# Side-chain replacements in a minibinder against a chitin-binding type-3 domain-containing protein

The target is a chitin-binding type-3 domain-containing protein from Erysipelotrichaceae, possibly represented here by a single domain.

Target sequence: MKIYVGLDEARNVSALSTFATEFTKIELENEAVETLTDLDGFYISGDKLMYSKELSDSKKLARKELEDKKKAEEMLDNLKTKELLDNLSDENAVLVMALFPAWKTKTKYKVGDRVRYEDNLYKTIQEHDSQDNWTPDQVPALFEKLAKGDE

The site is mostly helical and runs from target Lys64 to Leu99. Charged residues surround target Ala72 at one end, and Met75 and a series of leucines continue the surface. The binder has 81 residues and meets the site with three helices and a loop.

Starting binder: SFFFEALKAYVQILGLGFNSPEEEKKYIEKAKKSLFEIVKFLRERGFETEISEEEVEELKRILRNFGVDVKELEKILKELQ

Co-folded model of the target and the binder:
């Protein structure tokens, strides 16, 4: 049986058609007509379009694992609520500085934003867009270093 | 692991200074509920839900730094069982 096959950039089968299309025309070797909707199982071997249920199952498992990791990341982010962190006093924020984001270059900081840099917590005192050479320890006009409890 | 990171976030929340007992109760209960939901999800999907001795010691160090009884870690681990 001959069918037209669309490939993605990694040469995975991304589309199938029984009608003439822009896709590459390839012969279906296994006569897996009832599975033509299961794109995950098709692969090209030489000039032949082949089907493997094992390949389909593997790709579906990998996709589900990726989806589950993404969900776990979302649930973890919900636990680390930004609202809690924004409402902390500076004194308490220093106690839990590991929860605060690390300083990043090319990032907009608003007055009051708190960031971690090299084992210290800094608070933005002037709104700015950060640059590579403007680490918090180098720019006291833009960031205030917050005192640790025994300072 | 997601399990370790969730526990770490929870113990750090236990160490937060809140403005009132009402806020403390509210946010700790919310965090605990979220932790249970995360752990349930991880178990159902086959993610790891064990921590190493090294990870246990890191969590205890965090609790000690905040003046929180390290038994809180044993308590939550037992409840998550």
């Amino acid at each position: 049986m001959k069918i037209y096959v669309g490939l993605d950039e990694a040469r995975n089968v991304s589309a199938l058609s029984t009608f003439a299309t822009e896709f590459t025309k390839i012969e279906l070797e296994n006569e897996a007509v009832e599975t033509l909707t299961d794109l995950d199982g098709f692969y090209i071997s030489g000039d032949k379009l082949m089907y493997s249920k094992e390949l389909s199952d593997s790709k579906k498992l990998a996709r589900k694992e990726l989806e589950d990791k993404k969900k776990a990341e979302e649930m973890l982010d919900n636990l680390k609520t930004k609202e809690l962190l924004d409402n902390l006093s500076d004194e308490n924020a220093v106690l839990v500085m590991a929860l605060f984001p690390a300083w990043k270059t090319k990032t907009k900081y608003k007055v009051g934003d708190r960031v971690r840099y090299e084992d210290n917590l800094y608070k933005t005192i002037q709104e700015h867009d950060s640059q590579d050479n403007w680490t918090p320890d180098q720019v006291p006009a833009l960031f205030e270093k917050l005192a640790k409890g025994d300072e | 692991s997601f399990f370790f990171e969730a526990l770490k976030a929870y113990v750090q929340i236990l160490g937060l200074g809140f403005n009132s007992p009402e806020e403390e109760k509210k946010y700790i209960e919310k965090a605990k509920k979220s932790l249970f939901e995360i752990v349930k999800f991880l178990r159902e999907r086959g993610f790891e839900t064990e921590i190493s001795e090294e990870e246990v010691e890191e969590l205890k160090r965090i609790l000690r730094n905040f003046g929180v009884d390290v038994k809180e870690l044993e308590k939550i681990l037992k409840e998550l069982q």

All structures and changes in binding described here come from computation, and none has been measured. Each mutant is made from the incumbent, the best design up to that point. Residues belong to the binder unless assigned to the target.

## The periphery

As for Glu23→Ser/Glu48→Asp/Val56→Lys, the binder ends up with weaker predicted binding. None of the original residues touches the target steadily, and the mutant cannot be placed reliably, so contacts do not explain the loss. The starting design remains the incumbent.

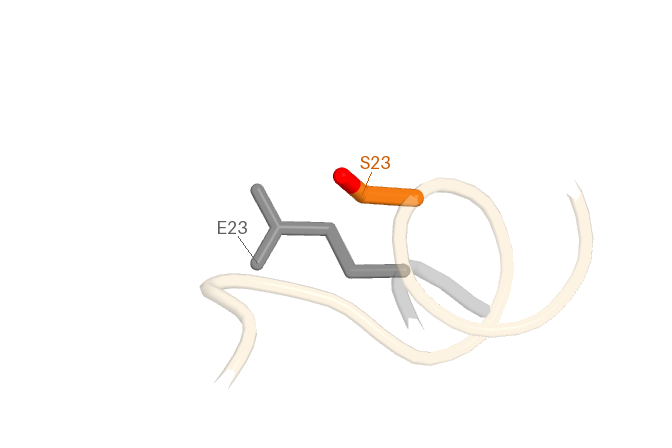
Glu23→Ser is shown with the old side chain gray and the new one orange; target residues, blue in the close-ups, are too distant to be drawn here. Only one of the repeated predictions is pictured each time, with dashes for its possible hydrogen bonds; the text follows the consensus of the predictions, so the two can differ.

## The central face and the leucine patch

Ala31→Gly/Phe41→Thr/Phe66→Leu seems to diminish predicted affinity sharply. In the incumbent, Phe41 lies across target Asp68, Lys71, Ala72 and Met75, Phe66 meets target Leu95 and Val96, and Ala31 grazes target Leu79. The mutant's position is uncertain, but losing both rings probably removes nonpolar packing, and glycine may loosen helix 2. The mutant is dropped.

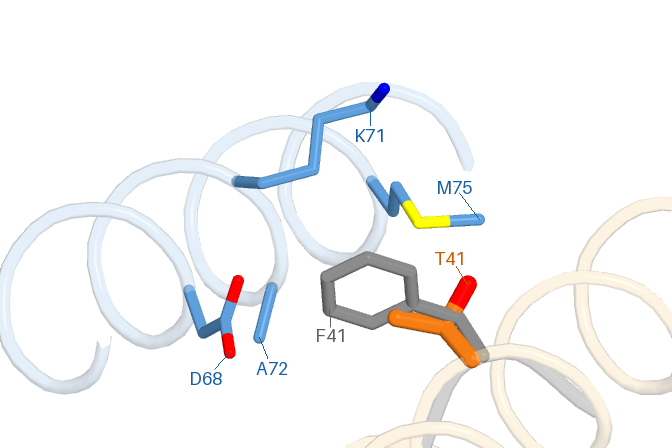
Phe41→Thr is overlaid on the incumbent's pose beside target Asp68, Lys71, Ala72 and Met75.

Modeling suggests that, upon Val11→Lys/Leu16→Ala/Ile38→Phe, the binder loses much of its affinity. Leu16 originally rests against target Leu84, Leu88 and Val96, and Ile38 against target Met75 and Leu79, while Val11 has no steady partner. Alanine may be too short to cover that leucine patch, although no dependable structure confirms this and the replacements cannot be separated. The incumbent stands.

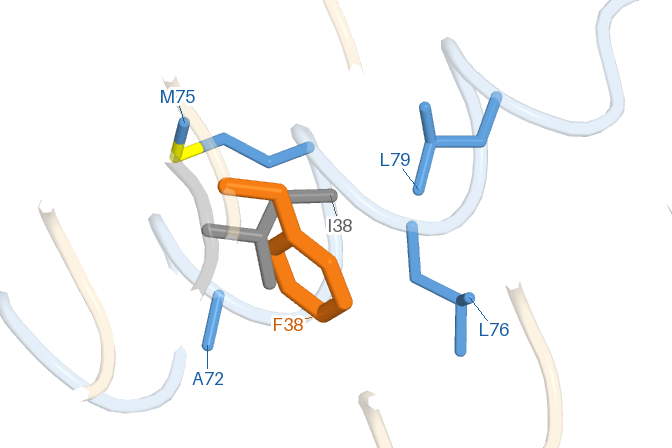
Ile38→Phe is shown with target Ala72, Met75, Leu76 and Leu79.

With Ala9→Phe/Ile13→Ser/Phe66→Tyr, the binder ends up binding worse in the model. Ala9 and Ile13 both touch target Leu79 in the incumbent, and Ala9 also meets target Lys80. The new contacts are unresolved. A ring may crowd position 9, while serine and tyrosine bring hydroxyls toward nonpolar surfaces. None is retained.

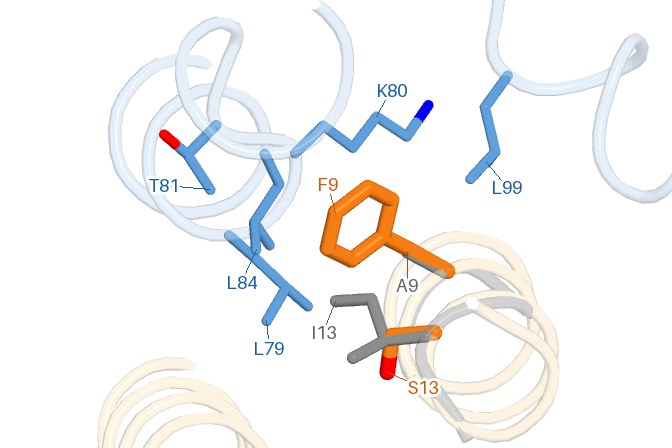
Ala9→Phe/Ile13→Ser is overlaid on the incumbent's pose with target Leu79, Lys80, Thr81, Leu84 and Leu99.

Glu5→Asp/Leu16→Phe/Leu42→Tyr seems to reduce computed affinity greatly, and the mutant is discarded without a trustworthy placement. Aspartate may fall short of target Leu76, which Glu5 reaches. The larger rings may fit poorly where Leu16 meets the leucine patch and where Leu42 brushes target Ala72.

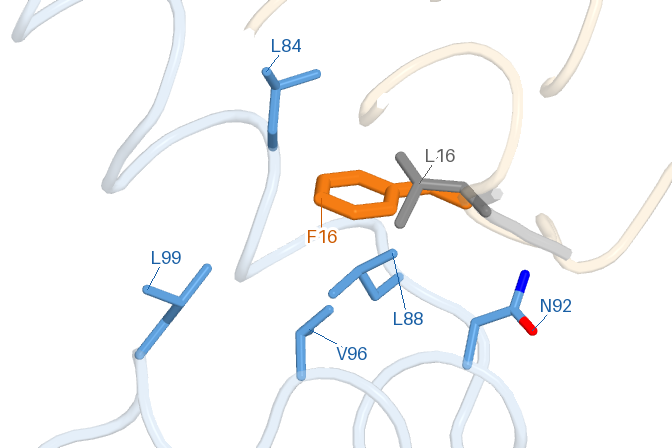
Leu16→Phe is shown among target Leu84, Leu88, Asn92, Val96 and Leu99.

## The charged end of the site

Modeling suggests that, upon Arg45→Lys/Phe66→Ile, the binder retains about the same affinity. Lys45 preserves the salt bridge to target Asp68 and, like arginine, lies near the positive charge of target Lys64. Ile66 only skims target Leu95, whereas Phe66 lies against target Leu95 and Val96. Either cation therefore appears adequate at 45, and the ring at 66 seems dispensable. With no gain, the incumbent stays.

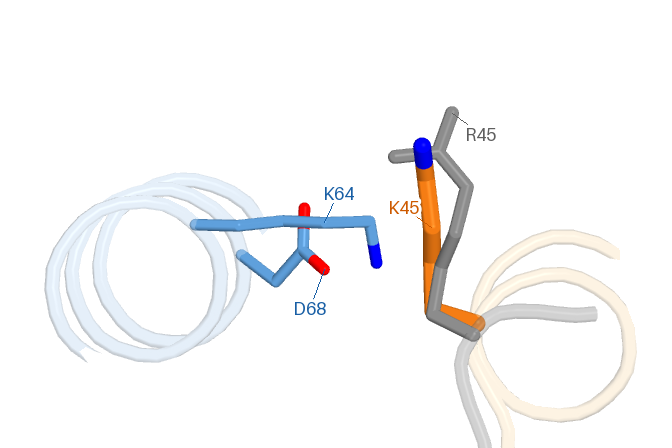
Arg45→Lys is shown with target Lys64 and Asp68.

As for Leu35→Ala/Glu37→Lys/Arg45→Lys, predicted binding ends up weaker, and the bound arrangement is unclear. Because Lys45 is tolerated in the preceding mutant, suspicion falls on its companions. Leu35 has no steady target contact and Glu37 only grazes target Met75, so the cost may come indirectly from the binder's own packing or charge. The mutant is set aside.

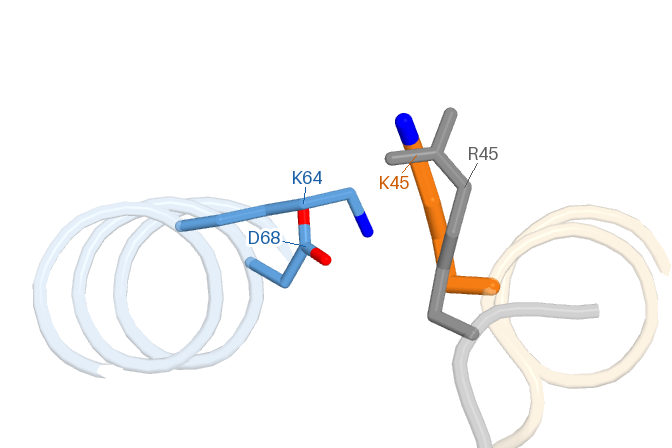
This mutant's Arg45→Lys replacement appears beside target Lys64 and Asp68.

Phe41→Leu/Phe47→Tyr seems to diminish modeled affinity. In the incumbent, loop residue Phe47 leans on target Asp68 and Lys69, next to the surface covered by Phe41. No reliable complex emerges, but leucine may cover less of the target helix, or the added hydroxyl may be poorly accommodated. The starting design is kept.

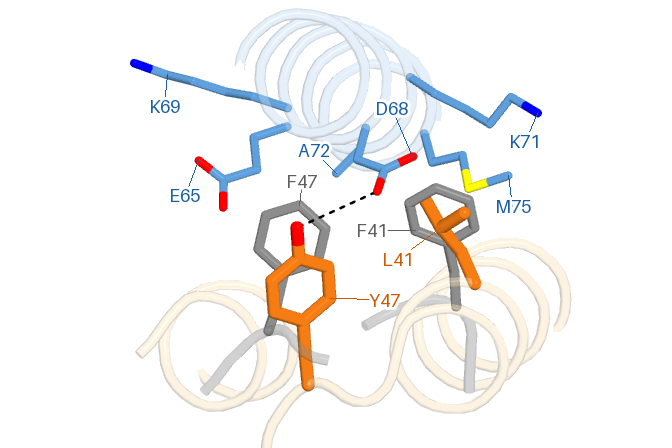
Phe41→Leu/Phe47→Tyr is shown with target Glu65, Asp68, Lys69, Lys71, Ala72 and Met75.

## The surface around target Ala72 and Met75

Modeling suggests that, upon Gln12→Leu/Ile38→Phe, the binder gains affinity. Leu12 keeps the glutamine's contact with target Leu99 and adds target Val96. Phe38 covers target Ala72, Met75 and Leu76, where isoleucine meets target Met75 and Leu79. Leu35 now settles against target Leu79 as Ile13 largely withdraws from it.

Both replacements plausibly improve nonpolar coverage, though neither is isolated. Phe38 also occurs in the unfavorable Val11→Lys/Leu16→Ala/Ile38→Phe mutant, which suggests that its companions there account for the loss. Gln12→Leu/Ile38→Phe is carried forward as the new incumbent.

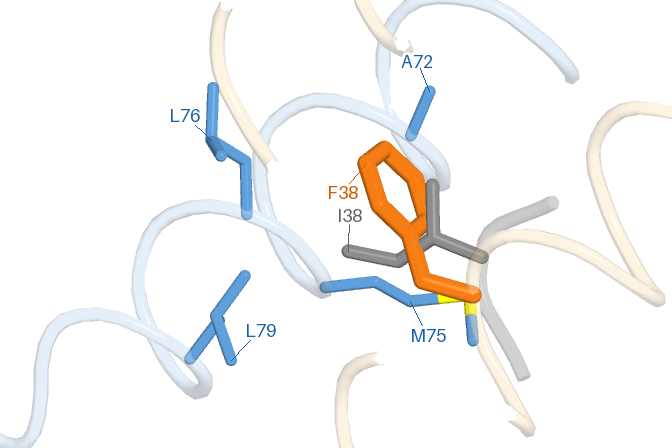
Ile38→Phe is shown beside target Ala72, Met75, Leu76 and Leu79.

With Lys8→Ser/Phe41→Glu, the binder ends up binding far worse in the model. Lys8 only brushes target Ala98, whereas Phe41 covers target Lys71, Ala72 and Met75 in this incumbent. The mutant's geometry is uncertain, but glutamate would put a charge on largely nonpolar surface near the acidic target Asp68, making it the likelier cause. Neither replacement is kept.

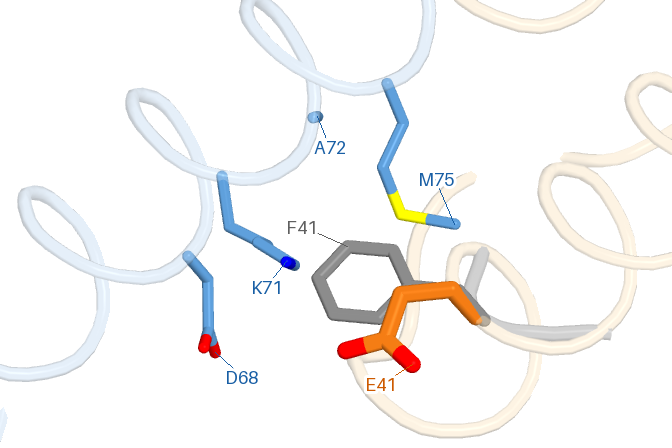
Phe41→Glu is overlaid on the incumbent's pose with target Asp68, Lys71, Ala72 and Met75.

Ile13→Gly/Phe41→Lys seems to cut predicted affinity severely, leaving no well-defined complex. Ile13 lightly touches target Leu79 and Leu99, and glycine could destabilize helix 1. Both charges at position 41 now accompany large losses, consistent with a need for the ring's nonpolar surface. The incumbent is unchanged.

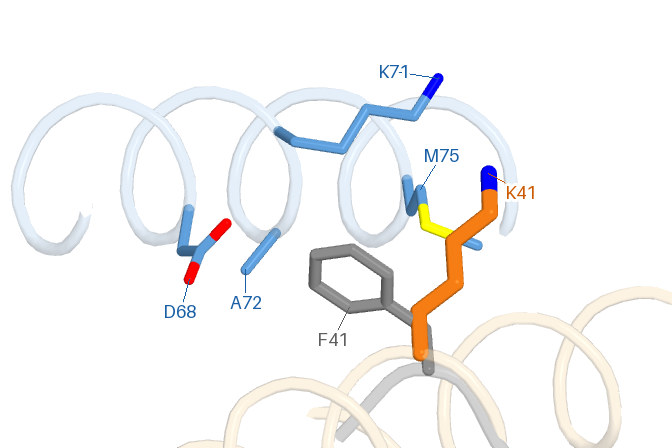
Phe41→Lys is overlaid on the incumbent's pose with target Asp68, Lys71, Ala72 and Met75.

Modeling suggests that, upon Ile13→Asn/Leu35→Met/Phe38→Met, affinity falls steeply. The new contacts cannot be assigned. Flexible methionines may reproduce neither the fit of Leu35 on target Leu79 nor that of Phe38 over target Ala72, Met75 and Leu76, and Asn13 adds polarity near target leucines. The mutant is dropped.

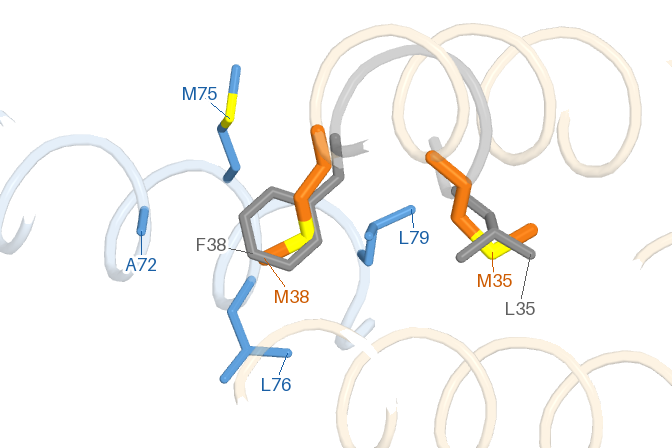
Leu35→Met/Phe38→Met is shown with target Ala72, Met75, Leu76 and Leu79.

## Along binder helices 1 and 2

As for Phe2→Ile/Leu16→Met, the binder ends up with much weaker predicted binding. Phe2 spans target Lys69, Ala72 and Glu73, while Leu16 engages the leucine patch farther along helix 1. Both replacements are hydrophobic, so shape probably matters at one or both positions, although the mutant's placement is unsettled. The incumbent holds.

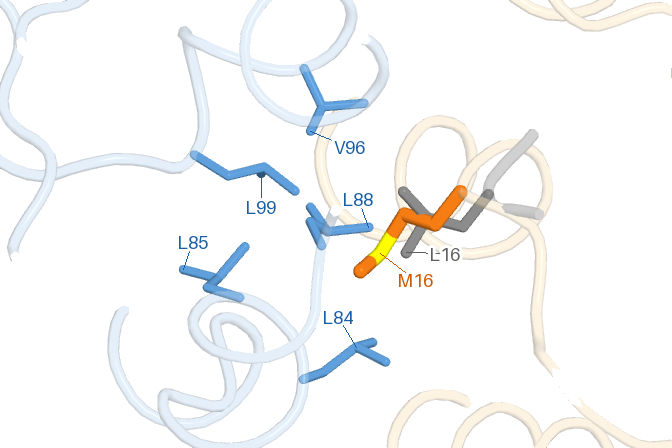
Leu16→Met is shown with target Leu84, Leu85, Leu88, Val96 and Leu99.

Phe38→His/Arg45→Gly seems to diminish computed affinity greatly. Histidine offers a smaller, more polar ring to target Ala72, Met75 and Leu76, and glycine cannot form the salt bridge that Arg45 makes with target Asp68. Either could contribute, and there is no credible structure to distinguish them. Neither is adopted.

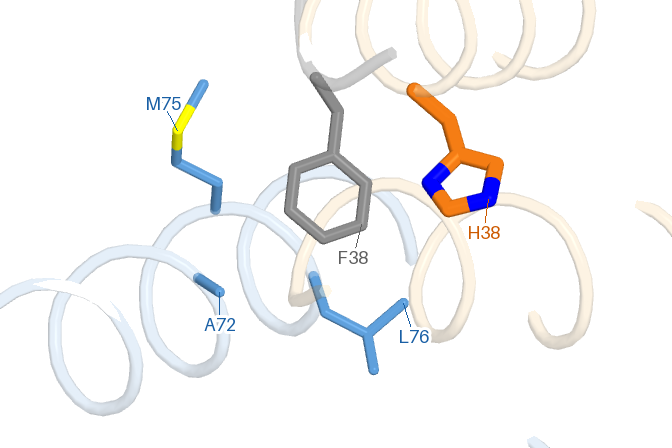
Phe38→His is overlaid on the incumbent's pose with target Ala72, Met75 and Leu76.

Modeling suggests that, upon Ile13→Phe/Leu16→Phe/Phe47→Asp, the binder loses a great deal of affinity. Its orientation is uncertain, but rings one turn apart may crowd the target leucines that Ile13 and Leu16 face. Asp47 would also exchange the ring's contact with target Asp68 for possible charge repulsion. The incumbent stays.

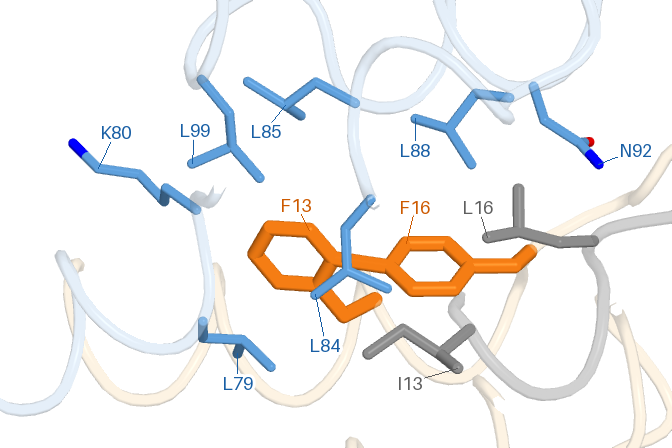
Ile13→Phe/Leu16→Phe is shown with target Leu79, Lys80, Leu84, Leu85, Leu88, Asn92 and Leu99.

With Glu5→Leu/Ser34→Val/Phe38→Tyr, modeled binding ends up far worse, and the interface is unresolved. Glu5 and Ser34 originally touch target Leu76 and Leu79, respectively. The tyrosine hydroxyl may lack a partner on the nonpolar surface under Phe38, and branched valine may fit poorly in helix 2. The mutant is discarded.

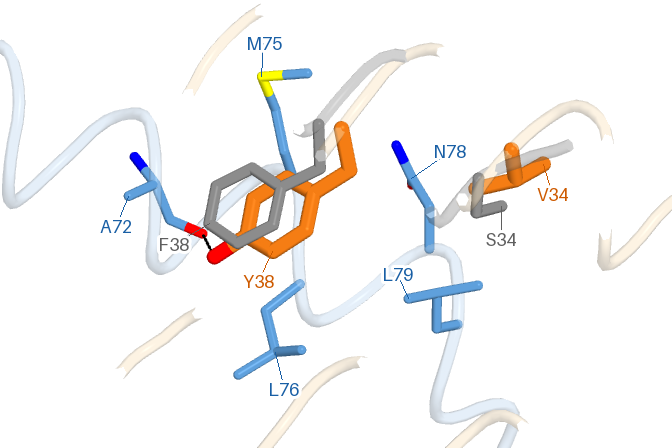
Ser34→Val/Phe38→Tyr is shown with target Ala72, Met75, Leu76, Asn78 and Leu79.

Leu16→Met/Phe41→Lys/Phe66→Met seems to lower predicted affinity sharply, with no dependable bound structure. Met16 and Lys41 each appear in earlier large losses and may weaken packing on the leucine patch and around target Met75, respectively. Position 66, facing target Leu95 and Val96, is a weaker suspect given its earlier tolerance of isoleucine. The incumbent is retained.

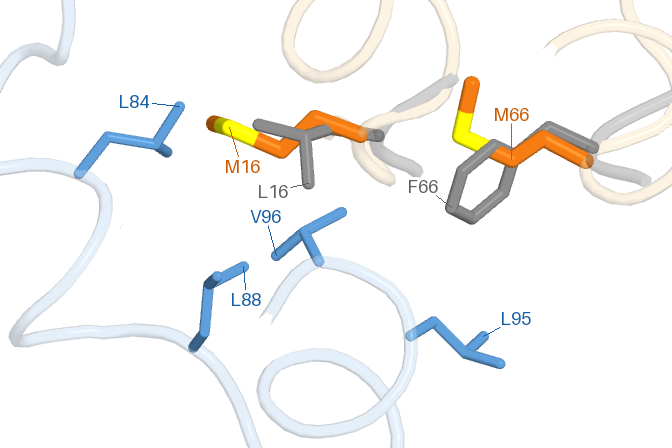
Leu16→Met/Phe66→Met is overlaid on the incumbent's pose with target Leu84, Leu88, Leu95 and Val96.

Modeling suggests that, upon Phe2→Tyr/Gly17→Leu/Phe18→Gly, the binder gains a great deal of affinity. Tyr2 keeps the ring's contacts with target Lys69, Ala72 and Glu73 and adds a hydrogen bond to that glutamate. Leu17 reaches target Leu84 from a position that previously has no steady contact, while Gly18 gives up the contact of Phe18 with the same leucine.

The surroundings also adjust. Ile13 gains target Leu84, Leu16 exchanges target Leu84 for Asn92, and Tyr27 gains target Glu83. Ala9 loses target Leu79, and Phe66 loses target Val96. The gain may reflect the hydrogen bond, the repacking around target Leu84, or both. This mutant becomes the incumbent.

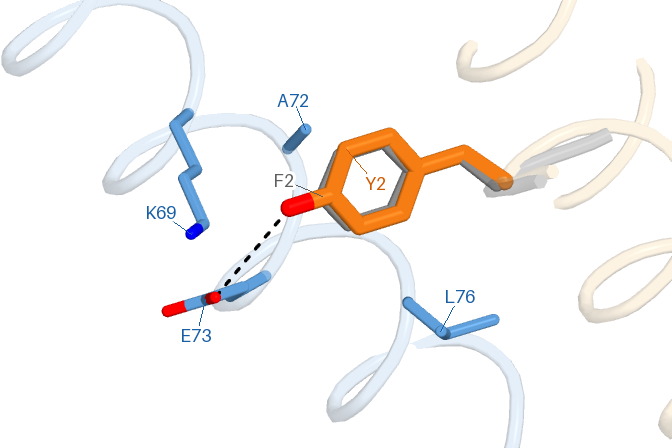
Phe2→Tyr is shown with target Lys69, Ala72, Glu73 and Leu76.

## The complete interface

The best design overall carries Phe2→Tyr/Gln12→Leu/Gly17→Leu/Phe18→Gly/Ile38→Phe and is predicted to bind far better than the starting binder. Its interface is modeled with confidence and includes a hydrogen bond from Tyr27 and a salt bridge from Lys30, both to target Glu83.

Final binder: SYFFEALKAYVLILGLLGNSPEEEKKYIEKAKKSLFEFVKFLRERGFETEISEEEVEELKRILRNFGVDVKELEKILKELQ

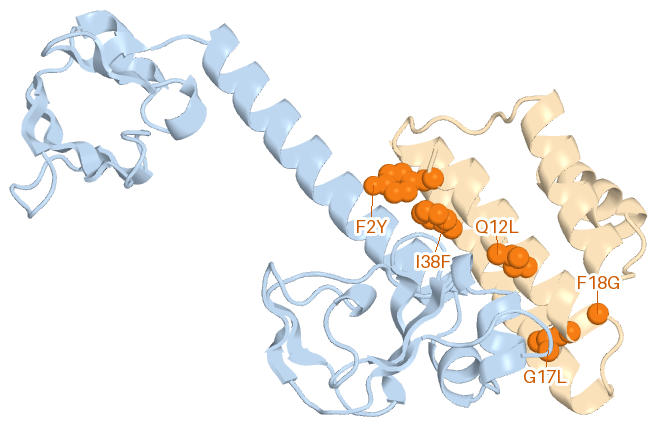
The whole final complex is shown with the target pale blue, the binder pale orange and the side chains that differ from the start as orange spheres.

The predictions favor a closely fitted nonpolar face. Phenylalanines at 38 and 41 cover the region around target Ala72 and Met75, and Ser34 and Leu35 meet target Leu79. Aliphatic side chains at 12, 13, 16 and 17 cover target Leu84, Leu88, Val96 and Leu99. Polar groups are favored where they have an acidic partner: tyrosine at 2 for target Glu73, Tyr27 and Lys30 for target Glu83, and arginine or lysine at 45 for target Asp68. Position 66 appears to accept isoleucine as well as phenylalanine.

The predictions disfavor smaller or charged residues at 41, polar rings or methionine at 38, and alanine, methionine or phenylalanine in place of Leu16. Because every mutant combines replacements, these preferences are inferences, best supported where the same position recurs in several losses.